# Substitutions in a minibinder against an ANTAR domain-containing protein

Target, an ANTAR domain-containing protein or one domain of it: MVHRTITIHEAPRTSTEAASPADGEPTAEVLHLRAEVEQLSRALESRAVIDQAQGMVMALAPCSGARAWDLLVDVSQHRNVKLRDVAAALVSSAEGEALPDALQRALRHAFRRLHTAEGR

Starting binder, 71 residues: SEIEEAIEFIKEIIRRRGGEDAEEDLEKFESSKSPALQKAFENLVNIFRRFGLSPEQLINRFKLMIILYDD

The site is mostly helical and spans target residues M56 to P62, S93 to L99 and Q104 to H115. All structures and effects here are computed, resting on a model's assessment of the interface rather than on measurement. Each mutant is compared with the working design, the best so far. That is initially the starting binder, which the model cannot place reliably on the target. All substitutions are in the binder.

## 1. A40I + N43Y + Y69Q

What follows from A40I + N43Y in helix 3, together with Y69Q in helix 4?

Result: The mutant is predicted to bind worse and is set aside. Neither version docks reliably, so contacts cannot explain the difference.

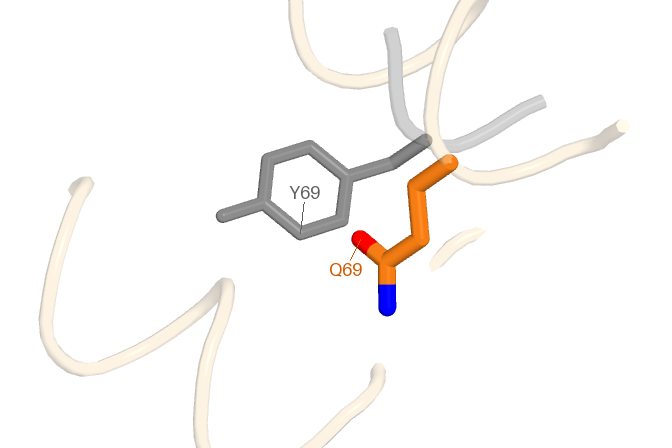
Y69Q, with the old binder laid onto the new pose and no target residue near enough to draw; close-ups show old side chains gray, new ones orange and target residues blue. Each close-up shows one of several predicted models, with close polar atoms joined by dashes; the text follows the consensus of the predictions, so the two can differ.

## 2. I67N

What does I67N do in helix 4?

Result: Predicted binding is worse. A hydrophobic side chain becomes polar, but without a dependable pose its partners are unknown. I67 stays.

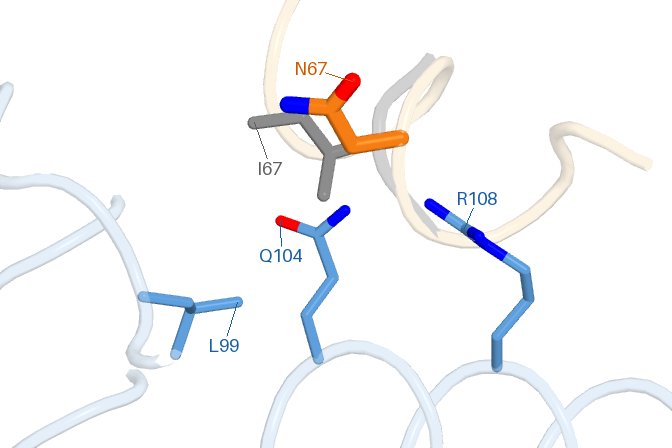
I67N with target L99, Q104 and R108.

## 3. N60M + M65I + Y69F

How does helix 4 take N60M + M65I + Y69F?

Result: This mutant is predicted to bind worse and is dropped. An amide and a hydroxyl are removed, but placement remains uncertain and no substitution can be singled out.

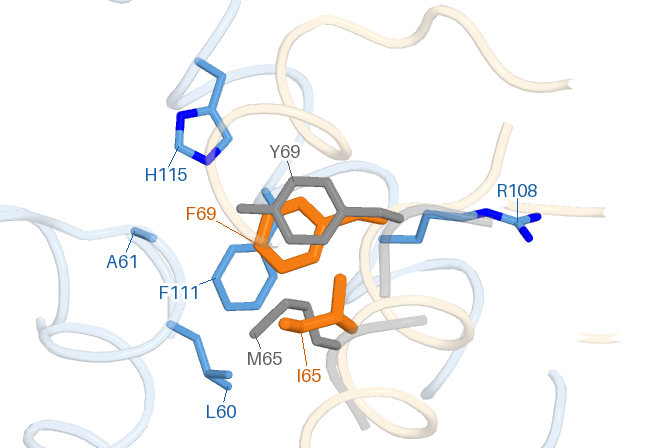
Y69F and M65I with target L60, A61, R108, F111 and H115.

## 4. R61M

What happens with R61M in helix 4?

Result: The mutant is predicted to bind far better and becomes the working design. The binder now has a well-defined pose, with M61 against target L60. Methionine's flexible, nonpolar chain probably suits this leucine better than a charged arginine, which is costly to bury.

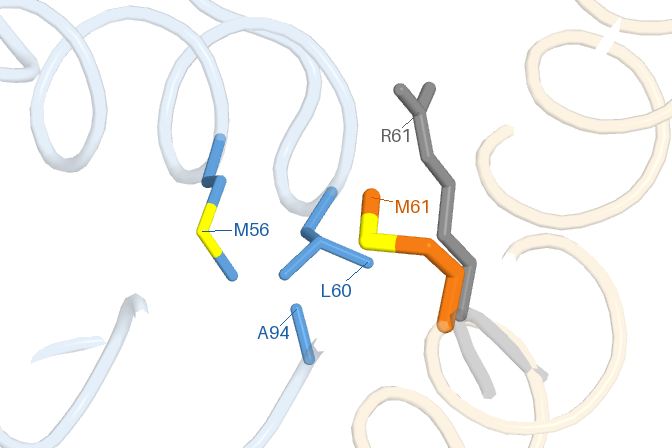
R61M with target M56, L60 and A94.

## 5. K39Y + L68A

What comes of pairing K39Y in helix 3 with L68A in helix 4?

Result: Predicted binding is far worse, and the pair is rejected. K39 lies against target P62 and L68 against target L107 and F111, whereas the mutant has no reliable placement. Alanine probably leaves that hydrophobic patch uncovered, though the bulky tyrosine may share the blame.

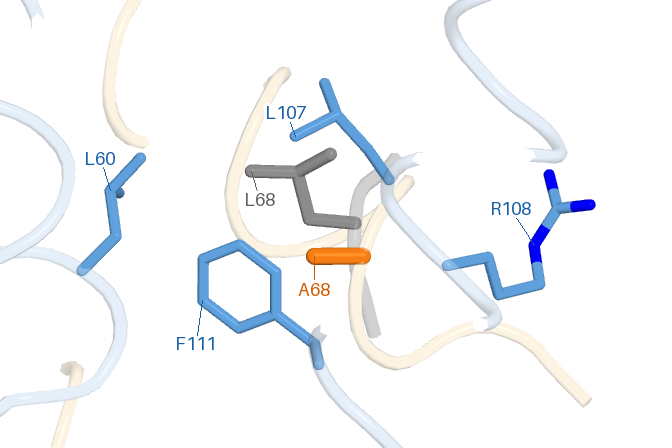
L68A with target L60, L107, R108 and F111.

## 6. K39H + A40D + N43D

How does helix 3 respond to K39H + A40D + N43D?

Result: The mutant is predicted to bind far worse and is discarded. Its pose becomes uncertain. In the working design, K39 and N43 meet target P62, N43 hydrogen-bonds to the target A59 backbone, and A40 grazes target A59, L60 and P62. Aspartate cannot donate a hydrogen bond as asparagine does, and new charges may sit poorly on this nonpolar surface.

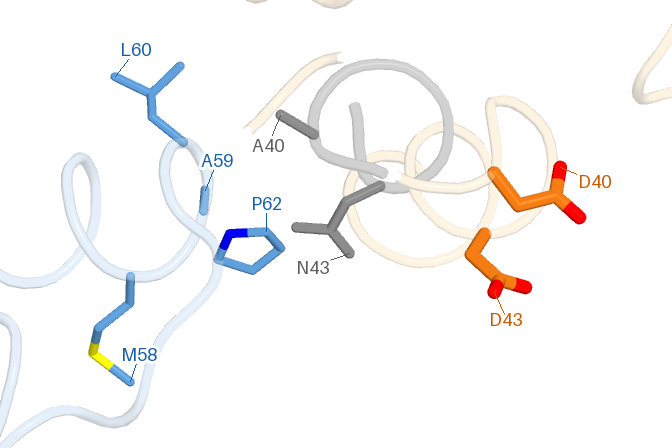
N43D and A40D with target M58, A59, L60 and P62, the mutant laid onto the earlier design's pose.

## 7. A36D + L53I

What is the effect of A36D in helix 3 with L53I in a loop?

Result: The pair is predicted to bind better, and both substitutions are carried forward. Position 36 rests against target H115 before and after, while position 53 makes no lasting target contact. Elsewhere, the binder's D70 backbone gains a hydrogen bond to target R112. That may contribute, but neither substitution can be credited alone.

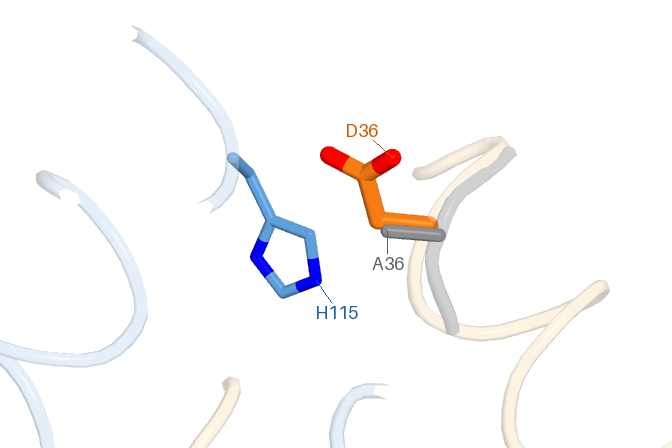
A36D with target H115.

## 8. N43R + N60L + D70E

What about N43R in helix 3, N60L in helix 4 and D70E just beyond it?

Result: Binding is predicted to be far worse, so the working design stands. N43 and N60 hydrogen-bond to the backbone of target A59 and A94 respectively, and D70's backbone bonds to target R108 and R112. The mutant no longer docks convincingly. Leucine cannot replace the amide's bond and arginine may be too long, but the causes are not separated.

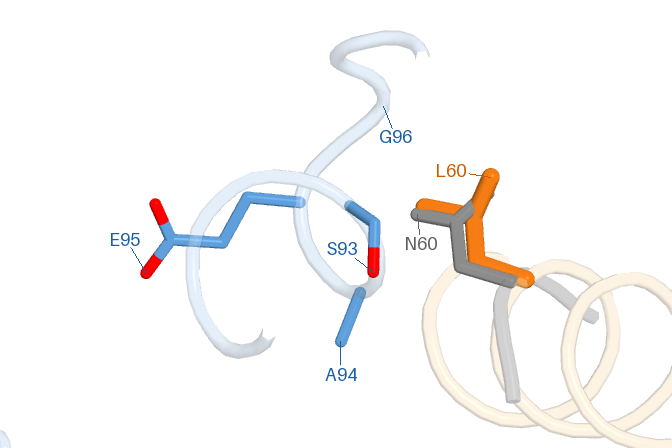
N60L with target S93, A94, E95 and G96.

## 9. K39R

What does K39R do by itself?

Result: The mutant is predicted to bind about as well, and K39 stays. Arginine keeps the contact with target P62 and adds a salt bridge to target E118. Exposed salt bridges often yield little because water competes for both charges, which may be the case here.

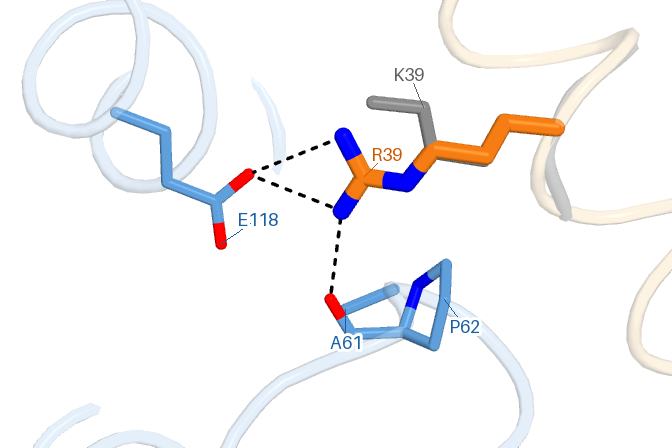
K39R with target A61, P62 and E118.

## 10. K39R + L64I + D70S

And K39R combined with L64I in helix 4 and D70S?

Result: This combination is predicted to bind better and becomes the working design. R39 still meets target P62. Position 64 trades target L60 and L90 for S93 and A94. S70 keeps the backbone bonds to target R108 and R112 and adds a hydrogen bond to R108. Since K39R alone is neutral, the gain probably involves the branched isoleucine's fit, the serine, or both.

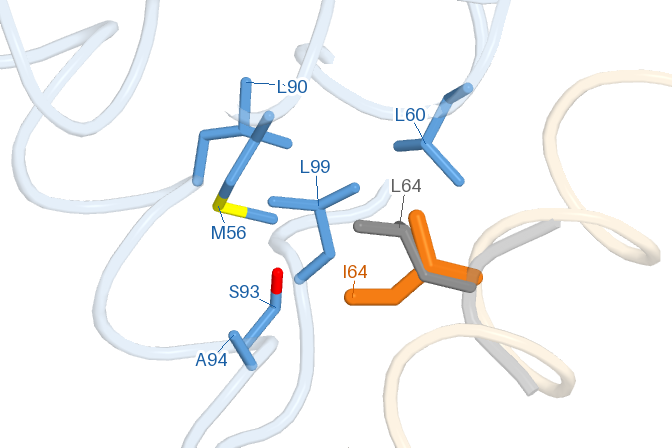
L64I with target M56, L60, L90, S93, A94 and L99.

## 11. M65Q

How does M65Q in helix 4 fare?

Result: Predicted binding is worse, and M65 is retained. Glutamine still touches target L60, and binder I64 now does too. The likely cost is chemical: a polar amide is a poorer partner for leucine than methionine, despite their similar length.

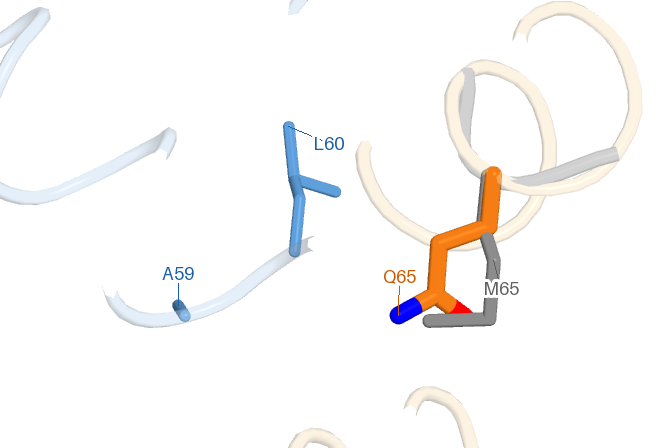
M65Q with target A59 and L60.

## 12. R39E + I67T

What follows from R39E + I67T?

Result: The mutant is predicted to bind far worse and is not kept. Position 39 still meets target P62, and position 67 keeps its contact with target Q104 and its backbone bond to target R108. Binder S70, however, loses its backbone bond to target R112. Reversing a charge near target E118 or shrinking the hydrophobic side chain at 67 could each contribute.

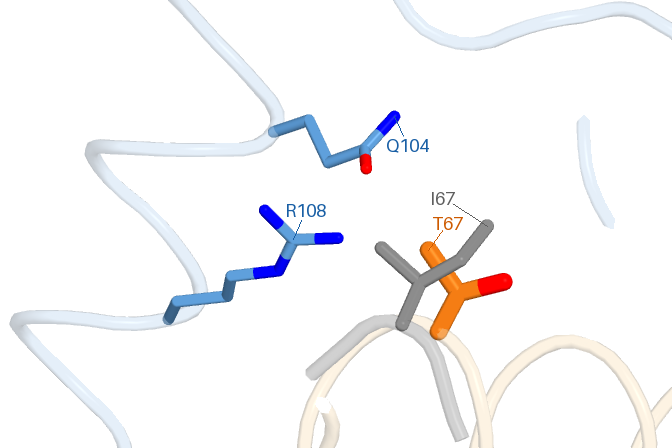
I67T with target Q104 and R108.

## 13. A40I + I47V

What do A40I + I47V do in helix 3?

Result: They are predicted to make binding worse and are left behind. Position 40 still only brushes the target, while the shorter V47 hardly reaches target A59, which I47 covers. Binder D36, I64 and M65 also lose contact with target H115, A94 and L60 respectively, suggesting that the changed side-chain sizes shift the binder.

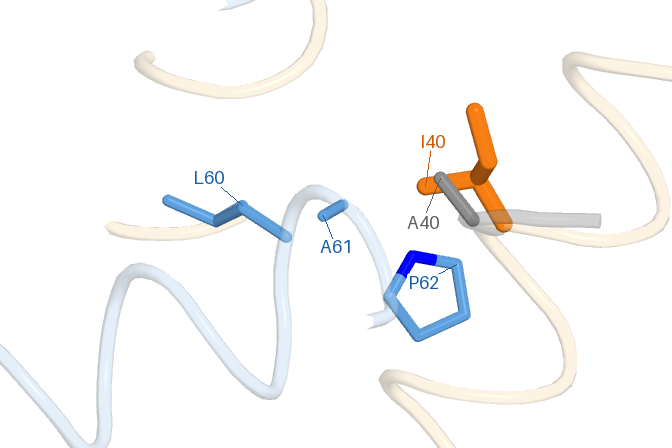
A40I with target L60, A61 and P62.

## 14. R39P + I47T + S70A

How does the design take R39P + I47T + S70A?

Result: Predicted binding is far worse, and none is adopted. P39 and T47 only skim target P62 and A59, and position 70 loses its hydrogen bonds to target R108 and R112. Binder N43 gains contact with target A59, but M61 loses target M56. Proline may also distort helix 3, so several causes are plausible.

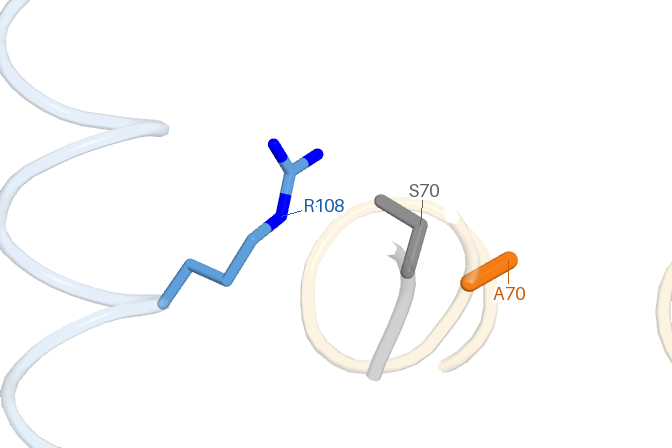
S70A with target R108.

## 15. S32K

What does the loop substitution S32K change?

Result: Predicted binding is essentially unchanged, so S32 remains. Neither side chain holds a contact with the target, and the added charge probably faces water.

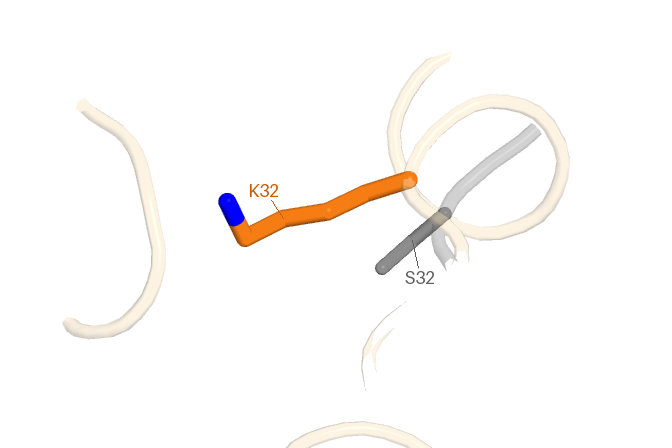
S32K, with no target residue near enough to draw.

## 16. N43I + I64G

What comes of N43I + I64G?

Result: The mutant is predicted to bind far worse and is set aside. No dependable pose remains. Isoleucine cannot make N43's hydrogen bond to the target A59 backbone, while glycine removes the side chain that meets target S93 and A94 and may loosen helix 4. Either could be responsible.

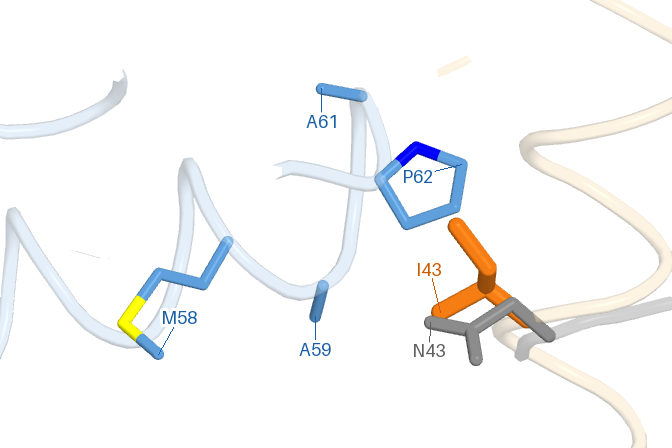
N43I with target M58, A59, A61 and P62, the mutant laid onto the earlier design's pose.

## 17. F51G

What happens with F51G, in the loop after helix 3?

Result: This mutant is predicted to bind better and is adopted. Position 51 has no sustained target contact either way. Binder Q57 gains a hydrogen bond to target E95, while M61 and I64 lose target M56 and A94 respectively. Glycine may let the loop reposition helix 4, though the contacts do not settle this.

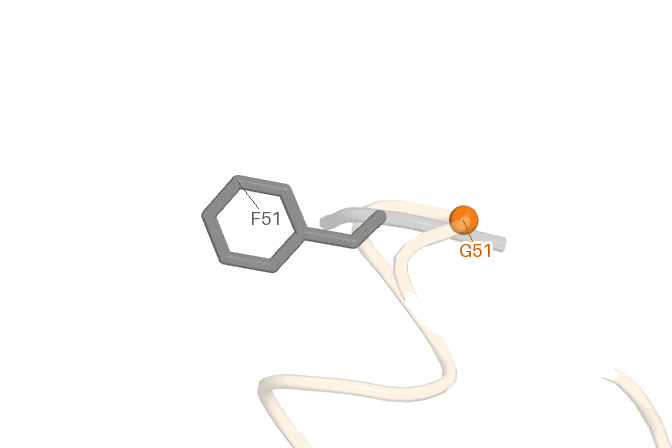
F51G, with no target residue near enough to draw.

## What this target wants from a binder

The best design carries A36D + K39R + F51G + L53I + R61M + L64I + D70S. It has a confidently modelled interface and is predicted to bind far better than the start.

Final binder: SEIEEAIEFIKEIIRRRGGEDAEEDLEKFESSKSPDLQRAFENLVNIFRRGGISPEQLINMFKIMIILYSD

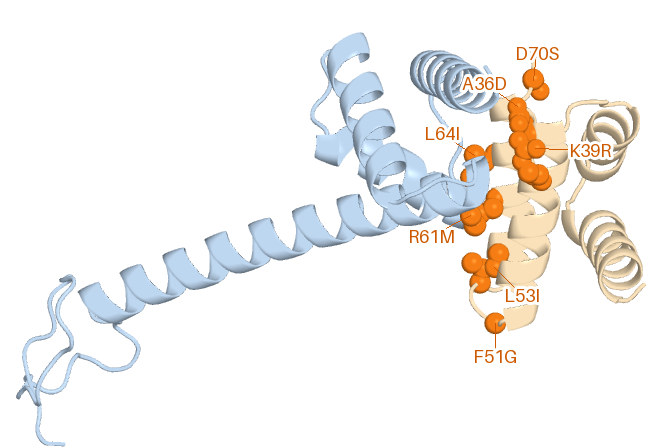
The whole final complex, with the target pale blue, the binder pale orange and side chains that differ from the start as orange spheres.

The predictions favor a hydrophobic face on binder helix 4. The clearest evidence is for M61 and M65 against target L60, since each is tested alone. L68 covers target L107 and F111, I64 meets target S93, and I67 meets target Q104. From helix 3, I47 covers target A59 and D36 rests against target H115.

Around this core, the favored design uses polar groups to bond to the target backbone: N43 to target A59, N60 to target A94, and Y69 to target L60 and A61. Y69 also contacts target F111 and hydrogen-bonds to target H115, while Q57 bonds to target E95. At the binder's end, the I67 backbone bonds to target R108, the S70 backbone to target R108 and R112, and D71 forms a salt bridge with target R112. Lysine and arginine do about equally well at binder position 39, and glycine is preferred to phenylalanine at 51.

The predictions disfavor arginine at binder position 61, glutamine at 65 and asparagine at 67. They also argue against shrinking I47, I64 or L68 and against replacing N43, N60 or Y69, although that evidence comes only from combined substitutions.